Target, a nucleotidyltransferase domain-containing protein from Massilia: MKPSQALCLYREDLRALALERGLVEVRVFGSTARGEDREDSDLDLLLTVDAAGTLFPAMGFILEAQRRFPGVAIDAVTNIMARPEILNAAMREGFLL

Starting design, an 86-residue minibinder: MKAYAFEPKEEGADISKLKKKLEKFLKENGIKNFTVSEGDGFFVAVVDEDGLSEKEIKKLEDYTDKLVEKFAKKNNVTPVSASSHQ

Here is the predicted structure of the unmutated complex.
Amino acid sequence: MKPSQALCLYREDLRALALERGLVEVRVFGSTARGEDREDSDLDLLLTVDAAGTLFPAMGFILEAQRRFPGVAIDAVTNIMARPEILNAAMREGFLL
Amino acid sequence: MKAYAFEPKEEGADISKLKKKLEKFLKENGIKNFTVSEGDGFFVAVVDEDGLSEKEIKKLEDYTDKLVEKFAKKNNVTPVSASSHQ
């Protein structure tokens, strides 16, 4: 299914999972945010972890999300690992989950 | 850098033992700069990419991705990753 269709079905579940895992925020970007996603597109997510925290909340979120929603491929970056151009694109074109 | 997380498919798996296996496996296959840490029911490997060019990073990540896939199949764990680029 398209990532945009997956968001239609699972957005609330993904938001709840992000909160449960202790993420600061999750931002959708890339083709899905631009309205250009296709059946074979990944769901591009920017995962914001607490500045004082670790990668564990983000990695735990990815593990659980892939288990619950296997019909869409998640392509994740974190705020602490993402290159500046990726962060800038996500902030410019992305929307909060 | 690139992060990989591993969750055992079997309940009650020994995370500390799997962590040690991954450390040994990565070292034996030539991955030099990494750290493995335990979480609650999963473990995370972070591969350091400092000092490498973009081409070297892609080559390292392609190789490490294959190693992770092989490890995951052999040890019955689910792998996921997060990276610095799309």
């Amino acid at each position: 299914m398209k990532p945009s269709q997956a968001l239609c079905l699972y957005r609330e579940d993904l938001r709840a999972l992000a909160l449960e895992r202790g993420l600061v925020e999750v931002r959708v970007f890339g083709s899905t945010a631009r309205g250009e996603d296709r059946e074979d597109s990944d769901l591009d997510l920017l995962l914001t972890v607490d500045a004082a925290g670790t990668l564990f909340p983000a990695m735990g979120f990815i593990l659980e999300a892939q288990r619950r929603f296997p019909g869409v491929a998640i392509d994740a970056v974190t705020n602490i690992m993402a290159r500046p151009e990726i962060l800038n694109a996500a902030m410019r074109e992305g929307f909060l989950l | 850098m690139k992060a990989y997380a591993f969750e055992p498919k079997e309940e009650g798996a020994d995370i500390s033992k799997l962590k040690k296996k991954l450390e040994k496996f990565l070292k034996e296959n030539g991955i030099k700069n990494f750290t493995v840490s335990e979480g609650d029911g999963f473990f995370v490997a972070v591969v350091d990419e400092d000092g490498l060019s973009e081409k070297e990073i892609k080559k390292l990540e392609d190789y490490t991705d294959k190693l992770v896939e092989k490890f995951a199949k052999k040890n019955n764990v689910t792998p996921v990753s997060a990276s610095s680029h799309q």

The site centred on a hydrophobic target helix bearing L55, F56, M59, I62 and L63. Nearby lay the target's strand from D75 to T78 and its loop residues M81 and R83. The binder faced this surface mainly with four strands. Every structure and binding outcome described here was computed, and none was measured.

A to M at position 82 was likely beneficial for binding, relative to the starting design. On the binder's fourth strand, alanine had touched only target M59, whereas methionine also reached A58, I62, A76, V77, T78 and M81. The flexible, nonpolar side chain probably filled space between the target's helix and strand. Binder Q86 gained a hydrogen bond to the target A76 backbone, though binder S84 lost one to target R83. This variant became the incumbent.

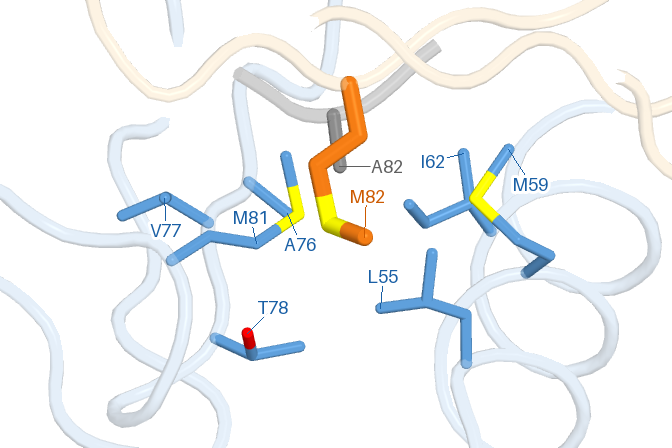
A to M at position 82 (old side chain gray, new orange), with target L55, M59, I62, A76, V77, T78 and M81 in blue. Throughout, dashed lines are the polar contacts of just the one model drawn; some don't hold up in repeat predictions, and the text doesn't count them.

V to N at position 44 seemed to diminish predicted affinity sharply. Valine, on the third strand, had rested against target F56 and M59, and with asparagine no reliable complex emerged. A polar amide was probably costly to bury there.

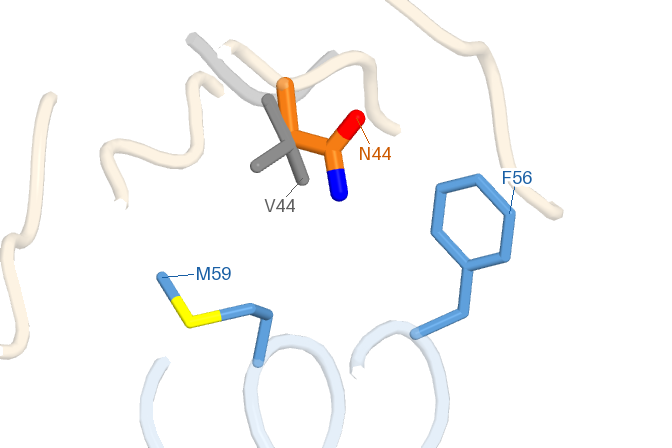
V to N at position 44, with target F56 and M59.

With A to R at position 3, the modelled interaction was strongly disfavoured. This first-strand alanine had only grazed target L55 and M59, yet arginine left the binder's placement uncertain. A long, charged side chain presumably fitted poorly beside these nonpolar residues.

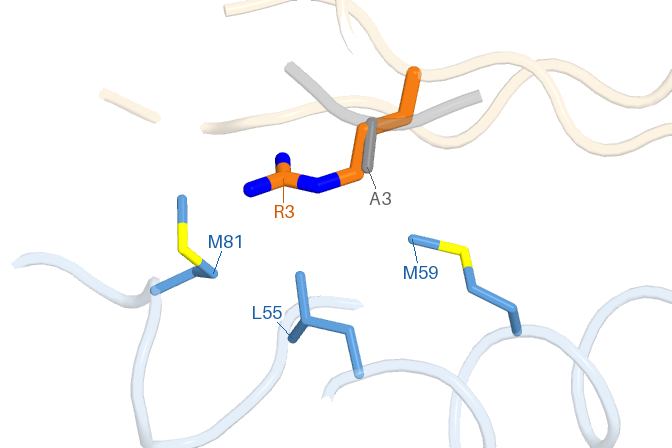
A to R at position 3, with target L55, M59 and M81.

Logged E to N at position 7. Predicted affinity: much worsened. Asparagine kept this first-strand position's contact with target L63 but lost the salt bridge to target R67, suggesting that the negative charge mattered. The salt bridge from binder E54 to target R83 also disappeared, as did the hydrogen bond from binder Q86.

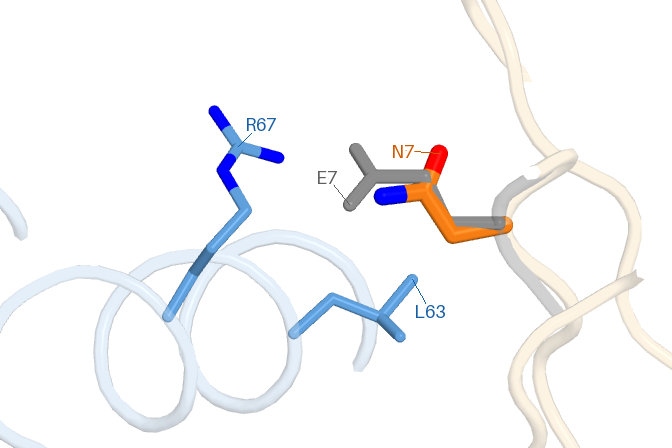
E to N at position 7, with target L63 and R67.

Looked at V to K at position 44. Predicted call: greatly reduced binding. No dependable pose was found once lysine replaced the valine against target F56 and M59. Together with the asparagine result, this suggested that the patch needed a nonpolar partner.

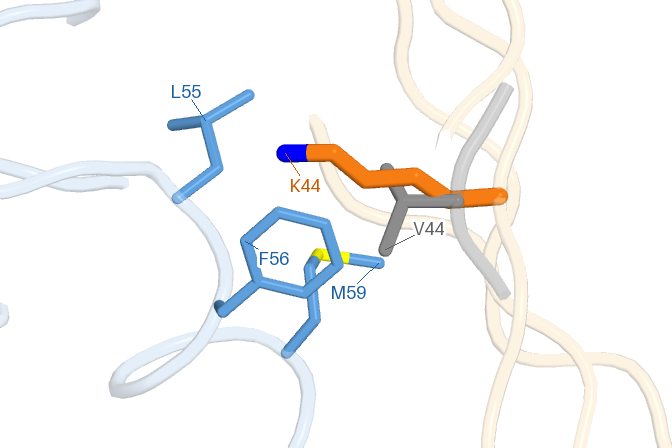
V to K at position 44, laid onto the earlier design's pose, with target L55, F56 and M59.

Introduced into this binder, F to I at position 42 was a predicted improvement. Phenylalanine, on the third strand, had lain against target F56, G60 and L63, and isoleucine kept F56 and L63. Binder A5, V44 and E54 each lost a contact too, so the contacts did not explain the gain. Possibly the smaller side chain, whose branched shape suits a strand, sat more comfortably against the helix. The edit joined M82 in the incumbent.

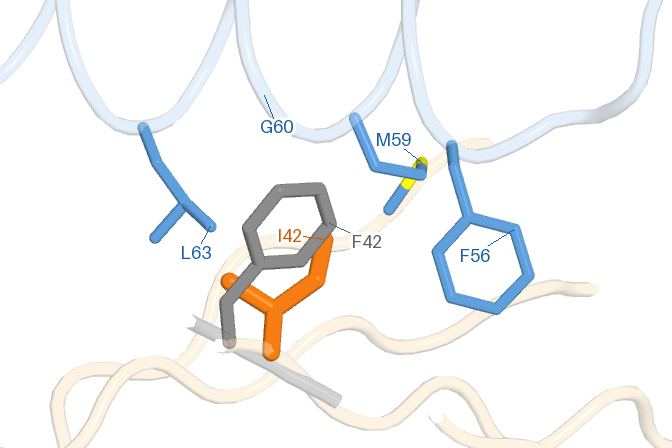
F to I at position 42, with target F56, M59, G60 and L63.

A to M at position 5 was likely very detrimental to binding, relative to the incumbent. Alanine had packed against target M59 from the first strand, and methionine yielded no trustworthy arrangement of the complex. There may have been little room for a longer side chain.

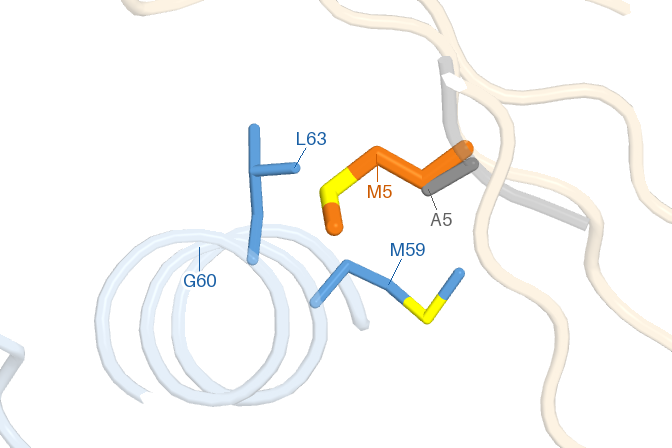
A to M at position 5, with target M59, G60 and L63.

S to E at position 37 seemed to leave predicted affinity intact. Both residues touched target F56 from the second strand, perhaps at a rim where a charge could stay in water. Added packing elsewhere, including binder V44 against target M59, brought no clear advantage, and serine stayed.

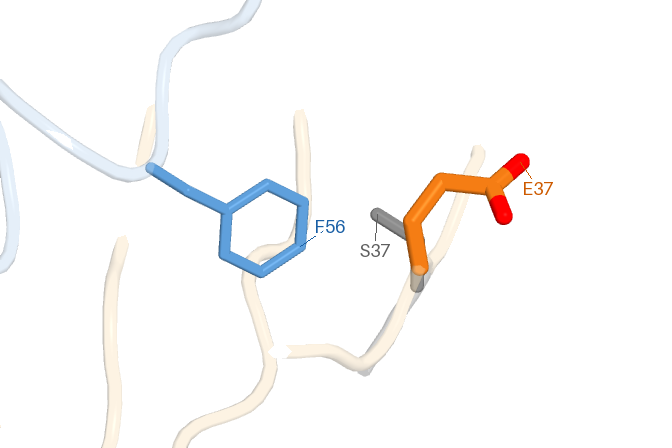
S to E at position 37, with target F56.

With Q to M at position 86, the computed interaction was favoured. In the incumbent, the binder's C-terminal glutamine had only brushed target F29, D75, A76, V77 and I86. Methionine packed against all of these and target D44. Similar in length but nonpolar, it probably settled more readily among the hydrophobic members of that group. The new incumbent carried I42, M82 and M86.

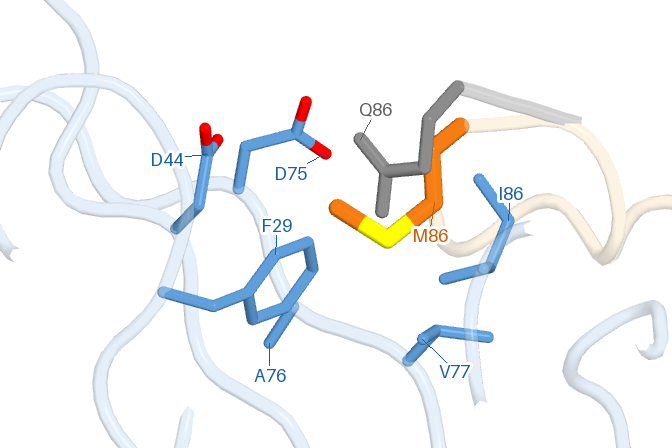
Q to M at position 86, with target F29, D44, D75, A76, V77 and I86.

Logged M to F at position 82. Predicted affinity: greatly worsened. Methionine had nestled among target M59, A76, V77, T78 and M81, while phenylalanine gave no convincing pose. Since methionine had also beaten alanine, the space seemed to suit a chain that could bend into it better than a small group or a rigid ring.

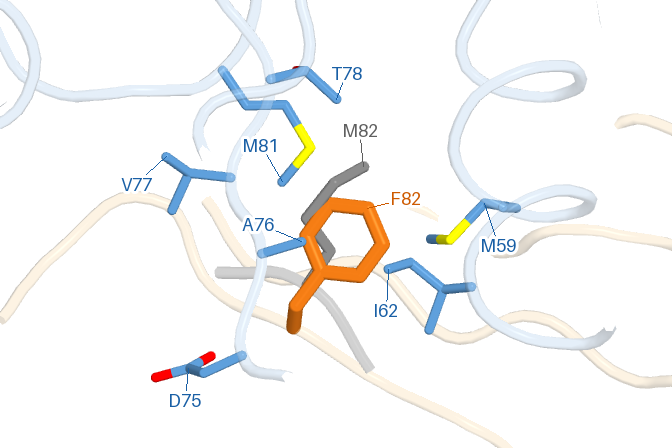
M to F at position 82, with target M59, I62, D75, A76, V77, T78 and M81.

Looked at A to E at position 3. Predicted call: much reduced binding. Glutamate packed against target M81, which alanine had merely skimmed along with L55 and M59, and binder S37 lost target F56. Both charges had now fared badly here, pointing to bulk or charge burial as the likely problem.

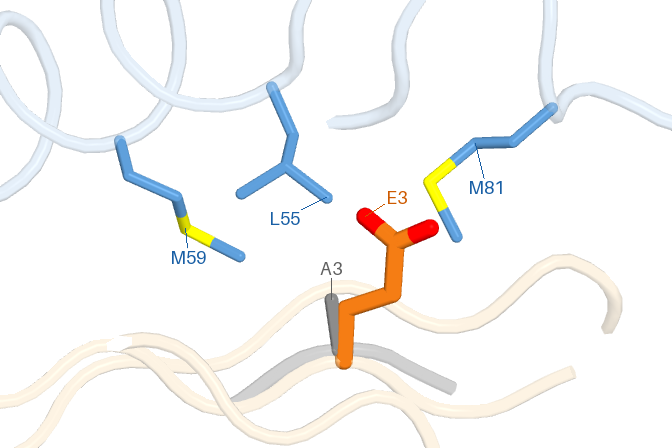
A to E at position 3, with target L55, M59 and M81.

In this binder, S to T at position 84 was a large predicted setback. This loop position kept its backbone hydrogen bond to target R83, and threonine added contact with target M81. The contacts offered no explanation, though the extra methyl may have strained the binder's tail.

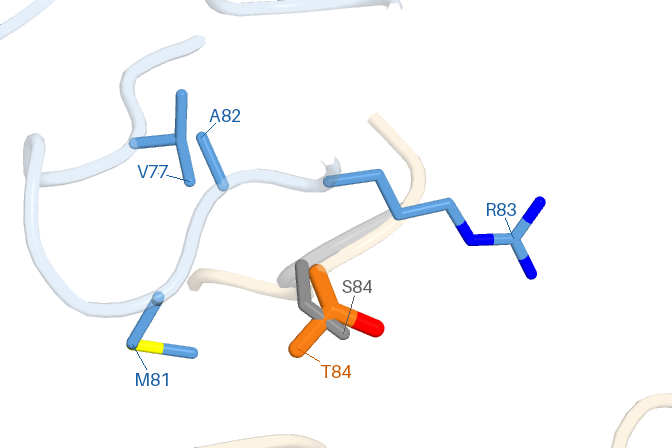
S to T at position 84, with target V77, M81, A82 and R83.

E to F at position 7 was likely detrimental to binding, relative to the incumbent. Glutamate had touched target L63, with no salt bridge in this incumbent's model. Phenylalanine added target M59 and G60, but binder I42 lost target L63 and binder S37 lost target F56. The ring may have displaced better packing, and, like asparagine, it removed a negative charge near target R67.

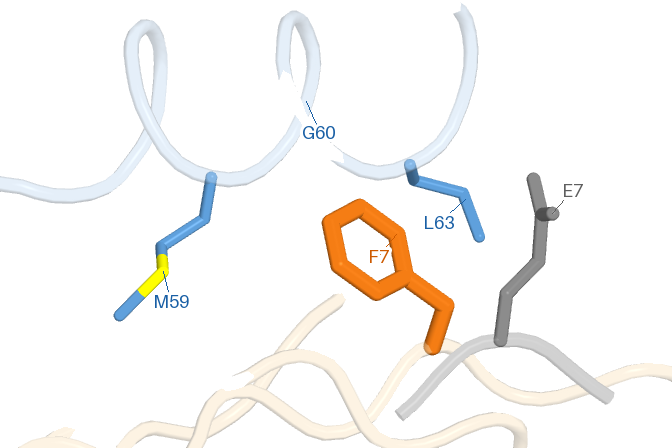
E to F at position 7, with target M59, G60 and L63.

S to L at position 83 seemed to diminish modelled affinity greatly. On the fourth strand, serine had been at the fringe of target V77 and M81, and leucine stayed just as marginal, also grazing A76. It added hydrophobic bulk without real packing, which left the size of the loss unexplained.

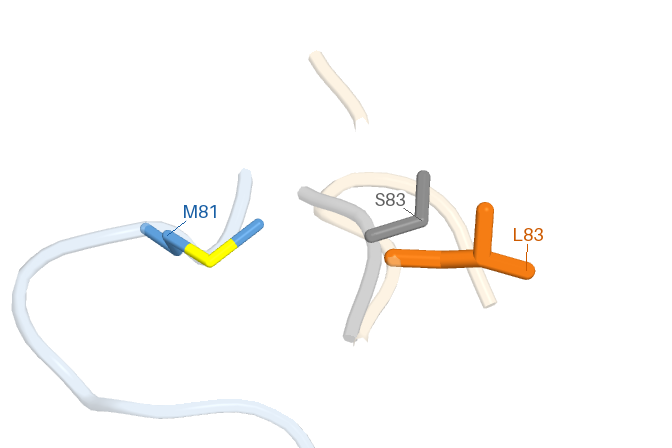
S to L at position 83, with target M81.

With S to L at position 81, the predicted interaction was heavily disfavoured. Neither residue made more than glancing contact with target M59. Side chains alternate sides along a strand, so this neighbour of binder M82 probably pointed away from the target, and the cost may have arisen within the binder.

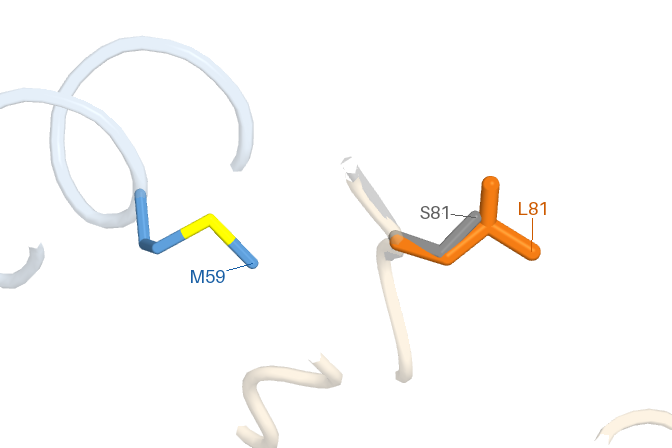
S to L at position 81, with target M59.

Logged Y to R at position 4. Predicted affinity: worsened. Tyrosine and arginine alike scarcely met target M59, and binder M82 gained contact with target A58. Nothing at the interface accounted for the decline, but the first-strand tyrosine may have supported the binder's fold.

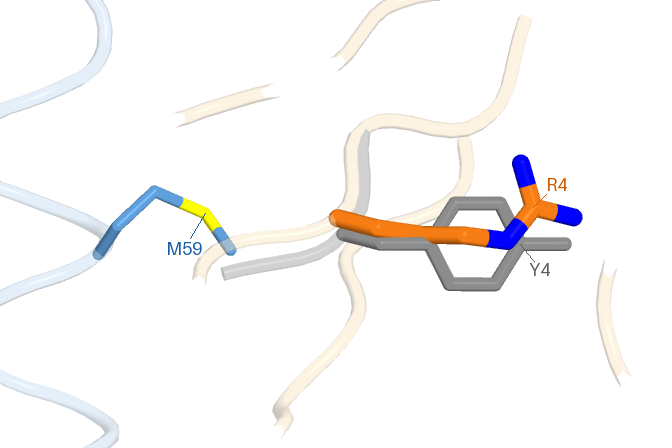
Y to R at position 4, with target M59.

Looked at A to M at position 5 again, now with M86 present. Predicted call: greatly reduced binding. This time a pose formed, with methionine touching target L63 as well as alanine's partner M59, but binder M86 lost target I86. Both results were consistent with a bulky residue here disturbing the overall fit.

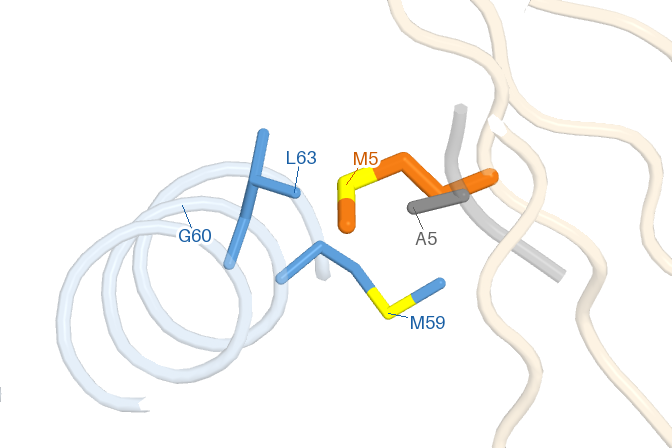
A to M at position 5, with target M59, G60 and L63.

The best design overall combined A to M at position 82, F to I at position 42 and Q to M at position 86. It was predicted to bind far better than the start, with a confidently modelled interface.

Final design: MKAYAFEPKEEGADISKLKKKLEKFLKENGIKNFTVSEGDGIFVAVVDEDGLSEKEIKKLEDYTDKLVEKFAKKNNVTPVSMSSHM

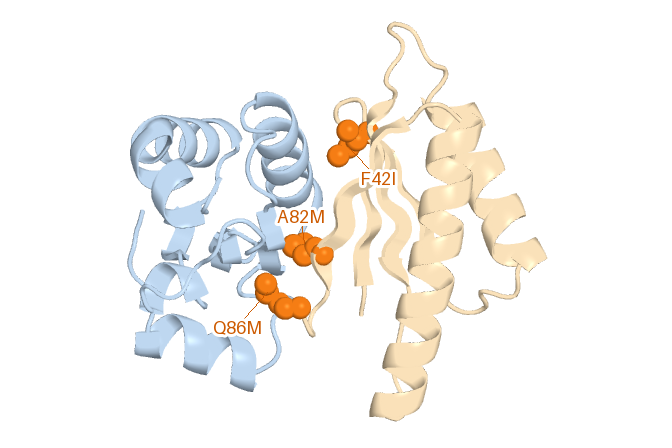
The whole final complex, target pale blue and binder pale orange, with side chains that differ from the start as orange spheres.

For this target, the predictions favoured a closely fitted nonpolar surface over the helix: binder I42 and V44 against target F56, and binder I42 and V80 against target L63. They favoured flexible methionines at binder position 82, between target M59 and the A76 to T78 stretch, and at binder position 86, by target F29, V77 and I86. On the binder, alanine remained the preferred residue at 3 and 5, glutamate at 7, and serine at 84, whose backbone bonded to target R83. Position 37 accepted serine or glutamate.

The predictions argued against polar or charged residues at binder position 44, charges at 3, extra bulk at 5 and 84, and aromatic rings at 7, 42 and 82. They also favoured keeping binder Y4, S81 and S83, despite how little these touched the target. Extra contacts alone did not reliably improve predicted binding, and side chains seemed to help only where their shape suited the available space.